# A Three-Helix Face Against a FecR Domain: Questions and Worked Answers

The target is a FecR protein domain-containing protein from a marine sediment metagenome.

Target sequence: MAQGEVTGTSTSAEALAADDRRGDVTFQMTDASQTIHFGFNTAAVVDEGLALRRVGDSFTVSRELAIGQINIIASGAGGQASYQTGAVLSVVTGPIVLPVS

Starting binder sequence: MEEVKRLIDRFIKELQEADKNLNPSLVKAAKDMLFQLVEMGDTKNAKGMLKSIYKQNPDASDKAEKTFLEIIKLLEELD

Computed backbone of the complex, before any changes:
Amino acid sequence: MAQGEVTGTSTSAEALAADDRRGDVTFQMTDASQTIHFGFNTAAVVDEGLALRRVGDSFTVSRELAIGQINIIASGAGGQASYQTGAVLSVVTGPIVLPVS
Amino acid sequence: MEEVKRLIDRFIKELQEADKNLNPSLVKAAKDMLFQLVEMGDTKNAKGMLKSIYKQNPDASDKAEKTFLEIIKLLEELD
Repeated sequence: MAQGEVTGTSTSAEALAADDRRGDVTFQMTDASQTIHFGFNTAAVVDEGLALRRVGDSFTVSRELAIGQINIIASGAGGQASYQTGAVLSVVTGPIVLPVS
Repeated sequence: MEEVKRLIDRFIKELQEADKNLNPSLVKAAKDMLFQLVEMGDTKNAKGMLKSIYKQNPDASDKAEKTFLEIIKLLEELD
């Protein structure tokens, strides 16, 4: 399992490389100086895709969306999120959704 | 809420009608995420995800486009 931090800039940039062994990914906003927007196997575009807006905002995407290249963009310098990946472990056979509605 | 979810289901089916090569697992994951966002009241992220999906399907039919625009309108009224 991997974890780290990603930072948005004014142009779409790779946050995480494509990785077909990646499981679900949770992103949680840690710096809300800029709203950040994500592209899942597509360029990140402001106001398209999923976004994080306030510190503590989070979302989780399932493996099917998470295994491609994940791209990030912000309206300017700033905006950060931490991430936690679930590995596709031999003992887990489905997506892990946190939290569950 | 149920109307928005019904329209999302229709939109996804209309995309599948136009492109038989869409990965069924990916389609299900996208629809499940959209339903979750709508149930949470996260209308901004629901719109963002729909726009991304629509942009990634440039061969979408006129039916799919109409359904997409109707969903966007409803989500904007809830913002």

Every structure and binding effect below is a computed prediction; nothing here was measured.

## Helix 3 and the target's Thr42–Glu48 loop

Q: The starting design is the first incumbent. Its Lys55, on binder helix 3, forms a salt bridge with the target's Glu48. Hypothetically, would Lys55 to Arg make this binder worse at binding the target or better?

A: Better, by prediction, and Arg55 is carried forward. It keeps the salt bridge with the target's Glu48 and adds side-chain hydrogen bonds to Thr42 and to the backbone of Ala43. A likely reason is that arginine stays positive while offering more hydrogen-bonding groups than lysine.

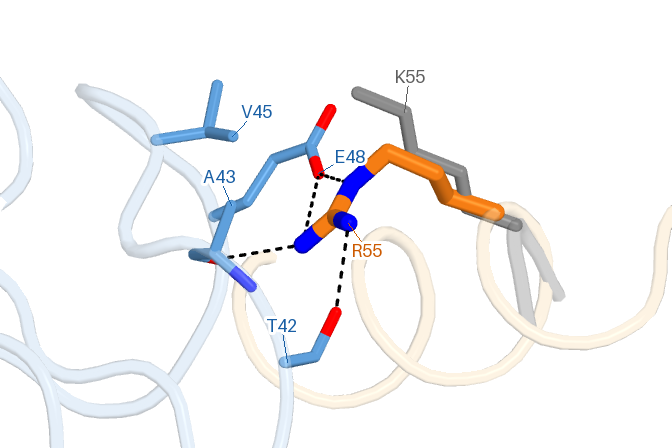
Lys55 to Arg beside the target's Thr42, Ala43, Val45 and Glu48, with the old side chain gray, the new one orange and the target's residues blue. Throughout, dashed lines are the polar contacts of just the one model drawn; only those that persist from model to model count as bonds in the text.

Q: Arg55 now bonds to the target's Thr42, the backbone of Ala43 and Glu48. Is the Arg55 to Ala variant an improvement over the incumbent for binding the target?

A: No, it's predicted to be a large step backward, and Arg55 stays. The model no longer settles on a reliable placement for the binder, so there are no new contacts to read. Alanine has neither the charge nor the polar groups to replace what arginine does here, which probably accounts for much of the loss.

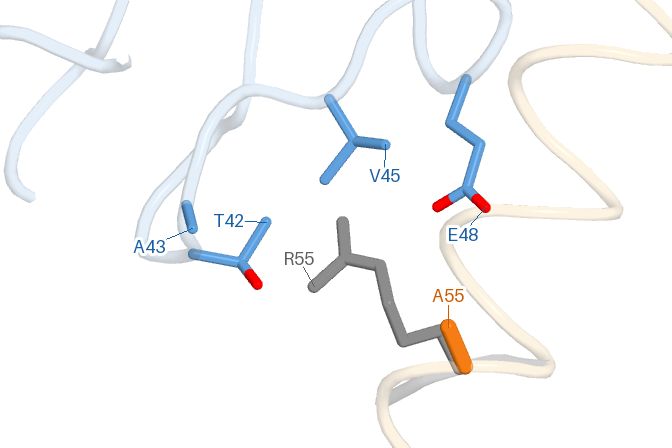
Arg55 to Ala, laid onto the earlier design's pose, near the target's Thr42, Ala43, Val45 and Glu48.

Q: One helical turn before Arg55, the binder's Ser52 lies lightly against the target's Thr42, Glu48 and Gly49. Is the Ser52 to Ala variant predicted to be the better binder here?

A: No, it is predicted comparable, and the incumbent keeps Ser52. Ala52 still grazes Glu48 and Gly49 but no longer reaches Thr42, and elsewhere the binder's Met33 loses its packing on the target's Val61. The serine hydroxyl seems to contribute little, since removing it costs almost nothing.

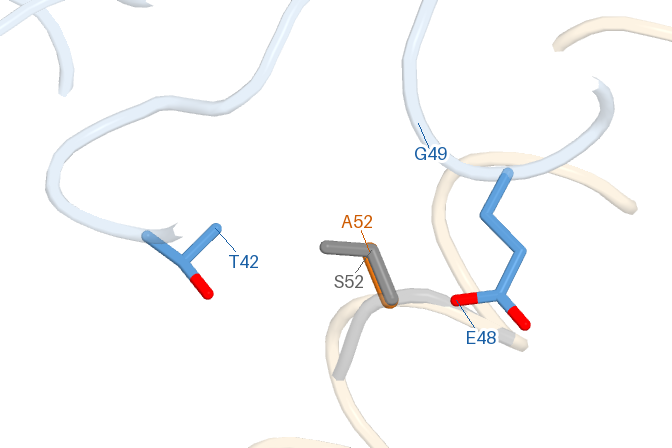
Ser52 to Ala near the target's Thr42, Glu48 and Gly49.

## Helix 2 at the target's Glu64–Leu65 edge

Q: On binder helix 2, Leu26 packs against the target's Glu64 and Leu65, while Ala30 has no lasting contact. Glu77, on helix 4, is also free of the target. Summarise the binding consequence of the variant combining Leu26 to Ile, Ala30 to Gln and Glu77 to Ala.

A: Enhanced binding is predicted, and all three substitutions are carried forward. Yet Ile26 touches Glu64 and Leu65 more loosely than leucine did, Gln30 only skims Leu65, and Ala77 remains clear of the target. The binder's Ala29 gains packing on Leu65, while Met33 loses Val61. These mixed changes do not explain the gain, and the trial cannot say which substitution earns it.

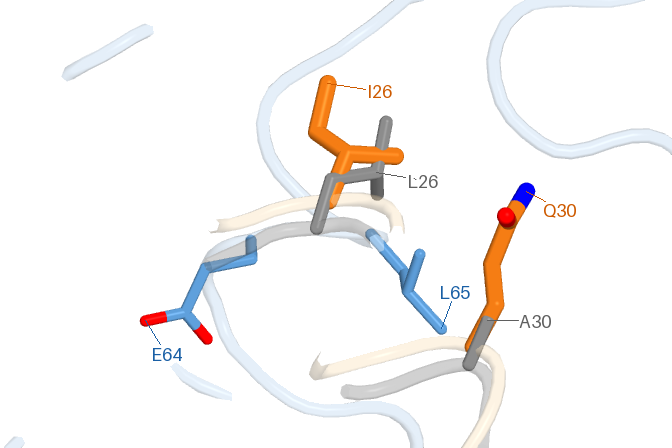
Leu26 to Ile and Ala30 to Gln near the target's Glu64 and Leu65.

## The middle of helix 3, over Gly39, Phe40 and Gly49

Q: Ser52 is still in place, in light contact with the target's Thr42, Glu48 and Gly49. Hypothetically, would Ser52 to Met make this binder worse at binding the target or better?

A: Better, by prediction, and Met52 joins the incumbent. It packs firmly on the target's Gly39, Phe40, Thr42 and Gly49. Met33 regains Val61, and the backbone of the binder's Met49 now bonds to that of Gly49. The longer, nonpolar methionine probably covers surface that serine and alanine are too short to reach.

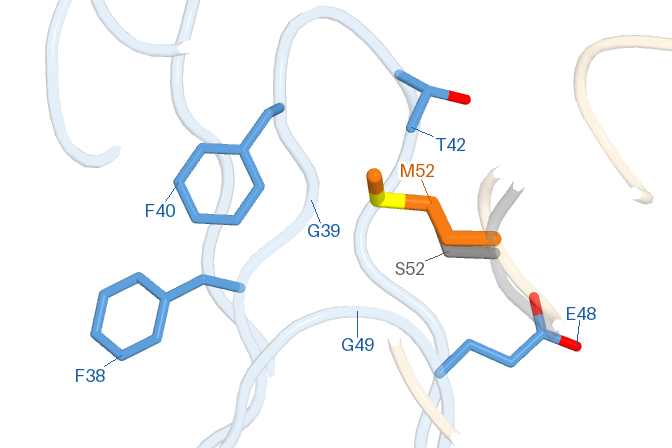
Ser52 to Met near the target's Gly39, Phe40, Thr42 and Gly49.

## Helix 4 and the outward side of helix 3

Q: Lys47 on helix 3, and Ile71 and Leu74 on helix 4, make no steady contact with the target. Is the variant with Lys47 to Arg, Ile71 to Ala and Leu74 to Val an improvement over the incumbent for binding the target?

A: No, it's predicted to be on par, and the incumbent is unchanged. Arg47, Ala71 and Val74 are as remote from the target as the residues they replace. With no contact made or lost at these positions, a flat result is unsurprising.

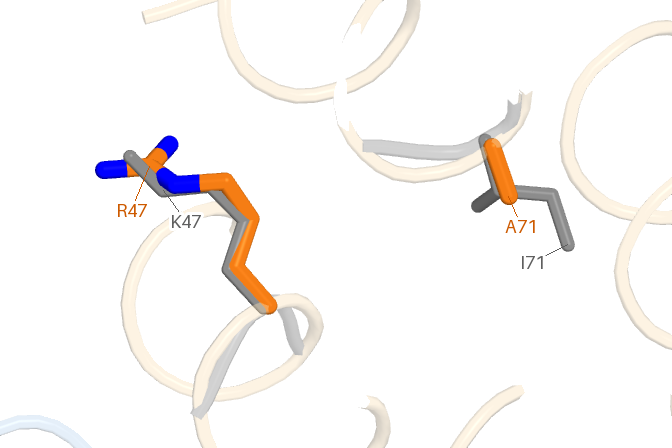
Lys47 to Arg and Ile71 to Ala, with no target residue close enough to draw.

Q: Lys63, also on helix 4, has no steady target contact. Is the Lys63 to Ala variant predicted to be the better binder here?

A: No, it is predicted comparable, so Lys63 stays. Ala63 makes no steady contact either. The lysine's charge is apparently too far from the interface to matter much.

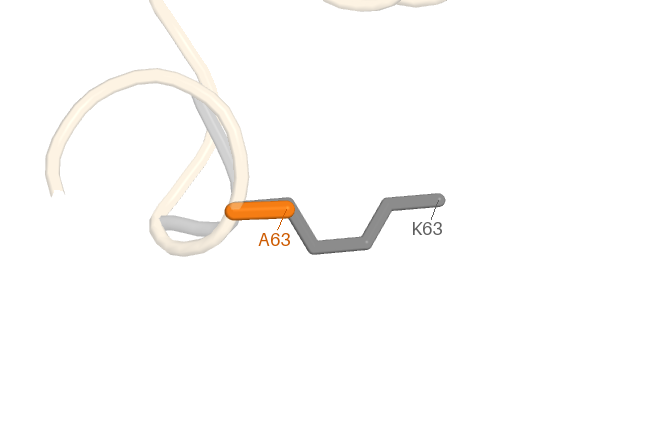
Lys63 to Ala, with no target residue close enough to draw.

## Helix 2 and its neighbours

Q: Glu2, on helix 1, does not touch the target, and Ser25, on helix 2, only brushes the target's Glu64. Summarise the binding consequence of the variant combining Glu2 to Met and Ser25 to Arg.

A: Enhanced binding is predicted, and both substitutions are carried forward. The contacts hardly move: Met2 is still away from the target, and Arg25 still only brushes Glu64. They do not explain the gain, and the pair cannot be separated here.

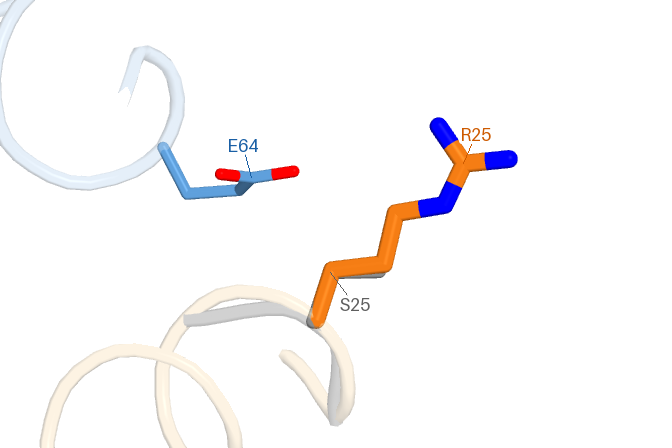
Ser25 to Arg near the target's Glu64.

Q: In the incumbent, Ala29 packs on the target's Glu64 and Leu65, Gln30 skims Leu65, and Met33 packs on Leu50 and Val61. Hypothetically, would Ala29 to Glu, Gln30 to Ser and Met33 to Ala together make this binder worse at binding the target or better?

A: Much worse, by prediction, and none is kept. Glu29 packs on the target's Arg63 and Glu64 and bonds to Glu64's backbone, but Ser30 and Ala33 have no steady contact. Nearby, Ile26 packs on Glu64, Asn45 bonds to Arg53, and Met49 packs on Gly49. Losing Met33's nonpolar bulk is a plausible cause, though the three substitutions are not separated.

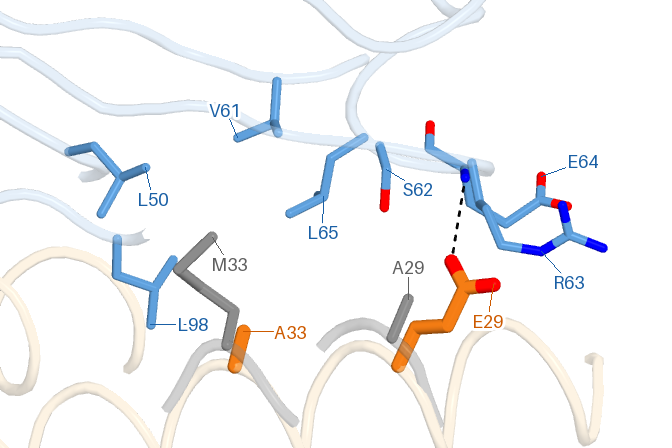
Ala29 to Glu and Met33 to Ala near the target's Leu50, Val61, Arg63, Glu64 and Leu65.

Q: Ala29 packs on the target's Glu64 and Leu65; Met52 covers Gly39, Phe40, Thr42 and Gly49; Arg55 bonds to Thr42, Ala43's backbone and Glu48, and packs on Val45. Is the variant with Ala29 to Met, Met52 to Tyr and Arg55 to Met an improvement over the incumbent for binding the target?

A: No, it's predicted to be a large step backward, and the incumbent stands. No dependable pose emerges, so the new contacts are unknown. Met55 cannot supply arginine's positive charge, which may be part of the problem, but the trial does not divide the blame.

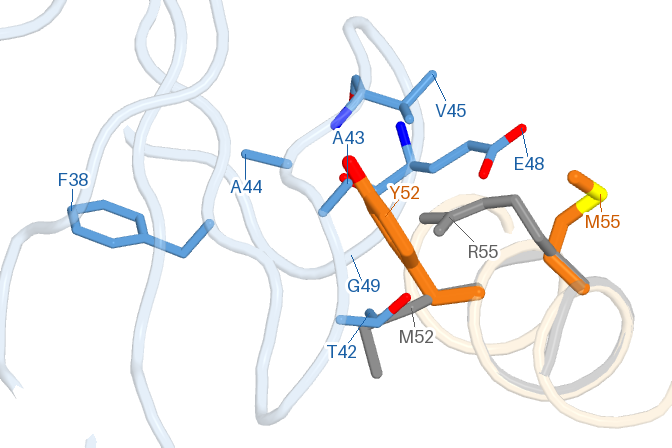
Met52 to Tyr and Arg55 to Met, laid onto the earlier design's pose, near the target's Thr42, Ala43, Val45, Glu48 and Gly49.

Q: Arg25 lightly touches the target's Glu64. Is the Arg25 to His variant predicted to be the better binder here?

A: No, it is predicted comparable, and Arg25 remains. His25 keeps the same light touch on Glu64. So loose a contact probably leaves room for either side chain.

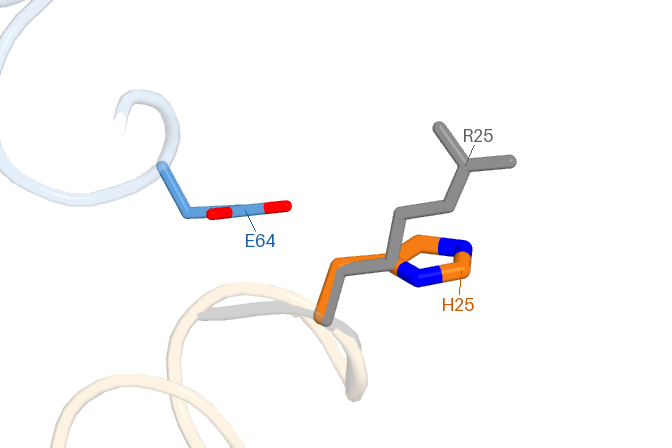
Arg25 to His near the target's Glu64.

Q: Met40, near the end of helix 2, has no steady contact with the target. Summarise the binding consequence of the Met40 to Gln variant.

A: Unaltered binding is predicted, and Met40 stays. Gln40 is also out of steady contact, so swapping a nonpolar side chain for a polar one changes nothing visible at the interface.

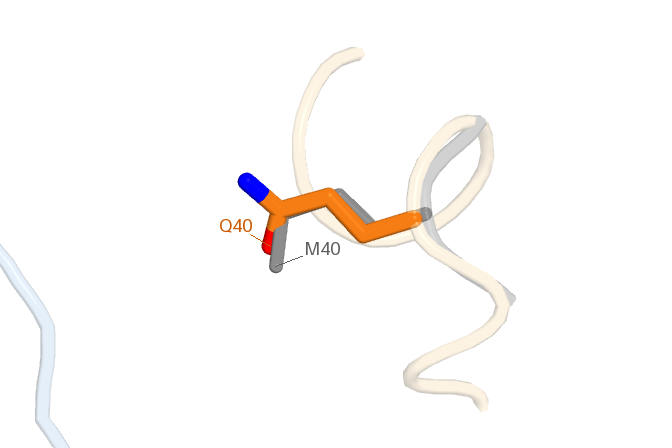
Met40 to Gln, with no target residue close enough to draw.

## Helix 3 beside Arg53 and Glu48

Q: Lys44, at the start of helix 3, packs on the target's Arg53, while Glu76 on helix 4 is clear of the target. Hypothetically, would Lys44 to Arg with Glu76 to Lys make this binder worse at binding the target or better?

A: Neither better nor worse, by prediction, so the incumbent holds. Arg44 still packs on Arg53, with like charges close together, and Lys76 remains clear. Met49 gains packing on the target's Phe40 and Gly49. Position 44 is positive before and after, which fits the small effect.

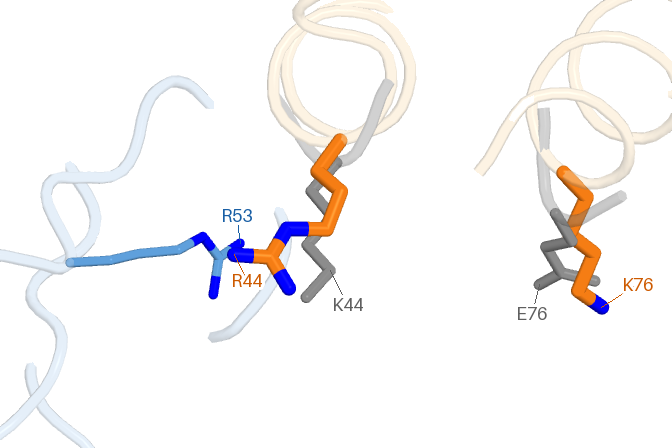
Lys44 to Arg and Glu76 to Lys near the target's Arg53.

Q: Ile26 loosely touches the target's Glu64 and Leu65, Gly48 pairs backbone to backbone with Gly49, and Met52 packs on Gly39, Phe40, Thr42 and Gly49. Is the variant with Ile26 to Trp, Gly48 to His and Met52 to Ser an improvement over the incumbent for binding the target?

A: No, it's predicted to be a large step backward, and all three are dropped. The model gives no trustworthy pose, so no contacts can be compared. Histidine's bulk may crowd the close approach at Gly48, but the other two substitutions could contribute as well.

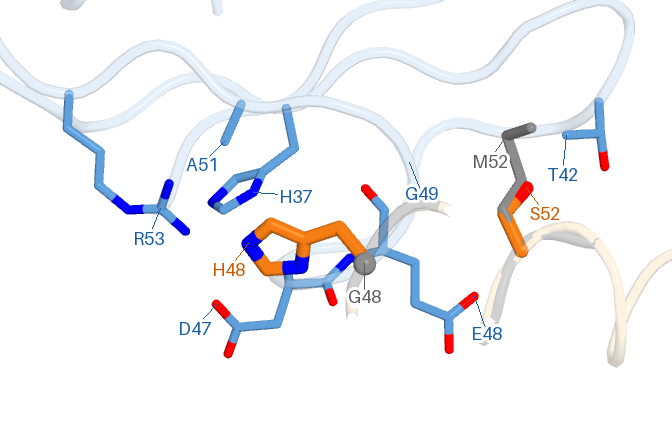
Met52 to Ser and Gly48 to His, laid onto the earlier design's pose, near the target's Thr42, Glu48, Gly49 and Ala51.

Q: Lys44 packs on the target's Arg53; Val27, on helix 2, has no steady target contact. Is the variant with Val27 to Ala and Lys44 to Glu predicted to be the better binder here?

A: No, it is predicted worse, and the incumbent is retained. Glu44 still packs on Arg53, Ala27 remains out of contact, and Met49 gains Phe40 and Gly49. Opposite charges at 44 and Arg53 might be expected to help, so the contacts do not explain this loss.

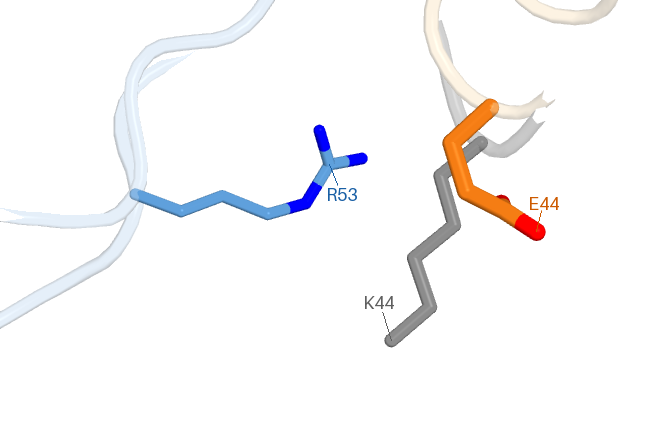
Lys44 to Glu near the target's Arg53.

Q: Arg25 brushes the target's Glu64, and Lys51, on helix 3, packs on Glu48. Summarise the binding consequence of the variant combining Arg25 to Asn and Lys51 to Gln.

A: Reduced binding is predicted, and neither is kept. Asn25 still brushes Glu64 and Gln51 still packs on Glu48. What disappears is positive charge near two acidic target residues, a possible reason, though the two losses cannot be told apart.

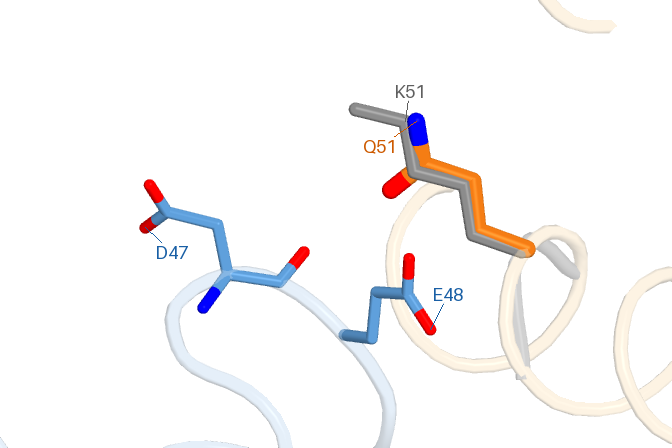
Lys51 to Gln near the target's Asp47 and Glu48.

## Leu50 and the far side of the binder

Q: Leu37, on helix 2, packs on the target's Leu50. Hypothetically, would Leu37 to Tyr make this binder worse at binding the target or better?

A: Worse, by prediction, so Leu37 stays. Tyr37 still packs on Leu50, but Met33 moves its packing from Leu50 to Leu65, and Ala29 loses Leu65. Met49 gains Gly49. The larger aromatic ring probably disturbs its neighbours' fit.

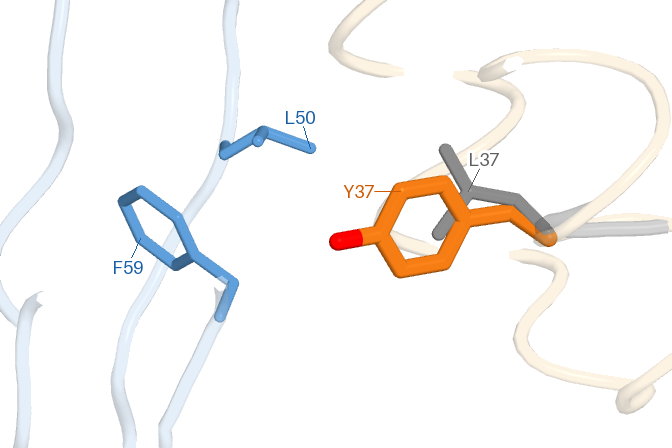
Leu37 to Tyr near the target's Leu50 and Phe59, with the old binder laid onto the new pose.

Q: Leu69 and Ile71, both on helix 4, make no steady target contact. Is the variant with Leu69 to Asp and Ile71 to Val an improvement over the incumbent for binding the target?

A: No, it's predicted to be on par, and the incumbent is unchanged. Asp69 and Val71 also stay out of contact, while Met49 gains packing on Gly49. Their distance from the target probably explains the flat result.

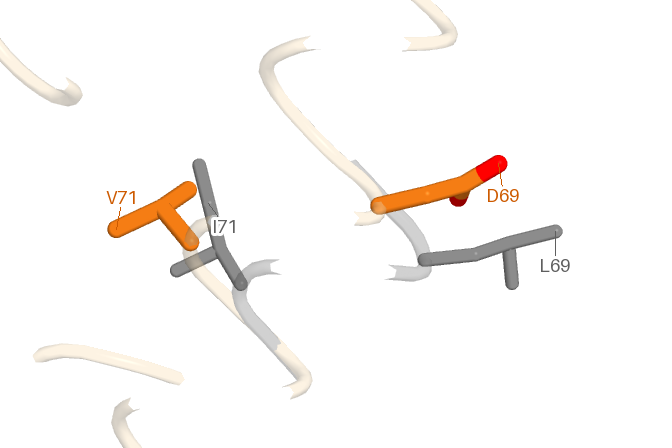
Leu69 to Asp and Ile71 to Val, with no target residue close enough to draw.

## What this target wants from a binder

The overall best design is the incumbent formed by adding Met2 and Arg25. It also carries Ile26, Gln30, Met52, Arg55 and Ala77, and is predicted to bind far better than the start.

Final binder sequence: MMEVKRLIDRFIKELQEADKNLNPRIVKAQKDMLFQLVEMGDTKNAKGMLKMIYRQNPDASDKAEKTFLEIIKLLEALD

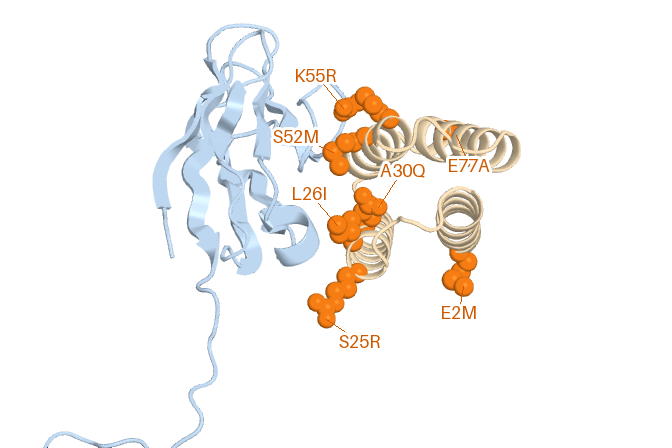
The whole final complex, with the target pale blue, the binder pale orange and the side chains that differ from the start as orange spheres.

The predictions favor a binder whose helices 2 and 3 carry the interface. The clearest lesson is at position 55: a positive side chain that also hydrogen-bonds, with arginine ahead of lysine, facing the target's Thr42, Ala43 and Glu48. Alanine there is to be avoided. Position 52 favors long, nonpolar methionine over serine or alanine, covering Gly39, Phe40, Thr42 and Gly49.

On helix 2, leucine at 37 is favored over tyrosine against Leu50. Keeping small Ala29 and nonpolar Met33 is prudent, as is keeping Gly48 on helix 3, but their replacements were tried only in combinations. The same doubt covers Lys44 and Lys51: positive charge looks safer than glutamate at 44 or glutamine at 51. Position 25 tolerates arginine or histidine. Helix 4 positions 63, 69, 71 and 74 offer little leverage, so effort is better spent on the face that meets the target.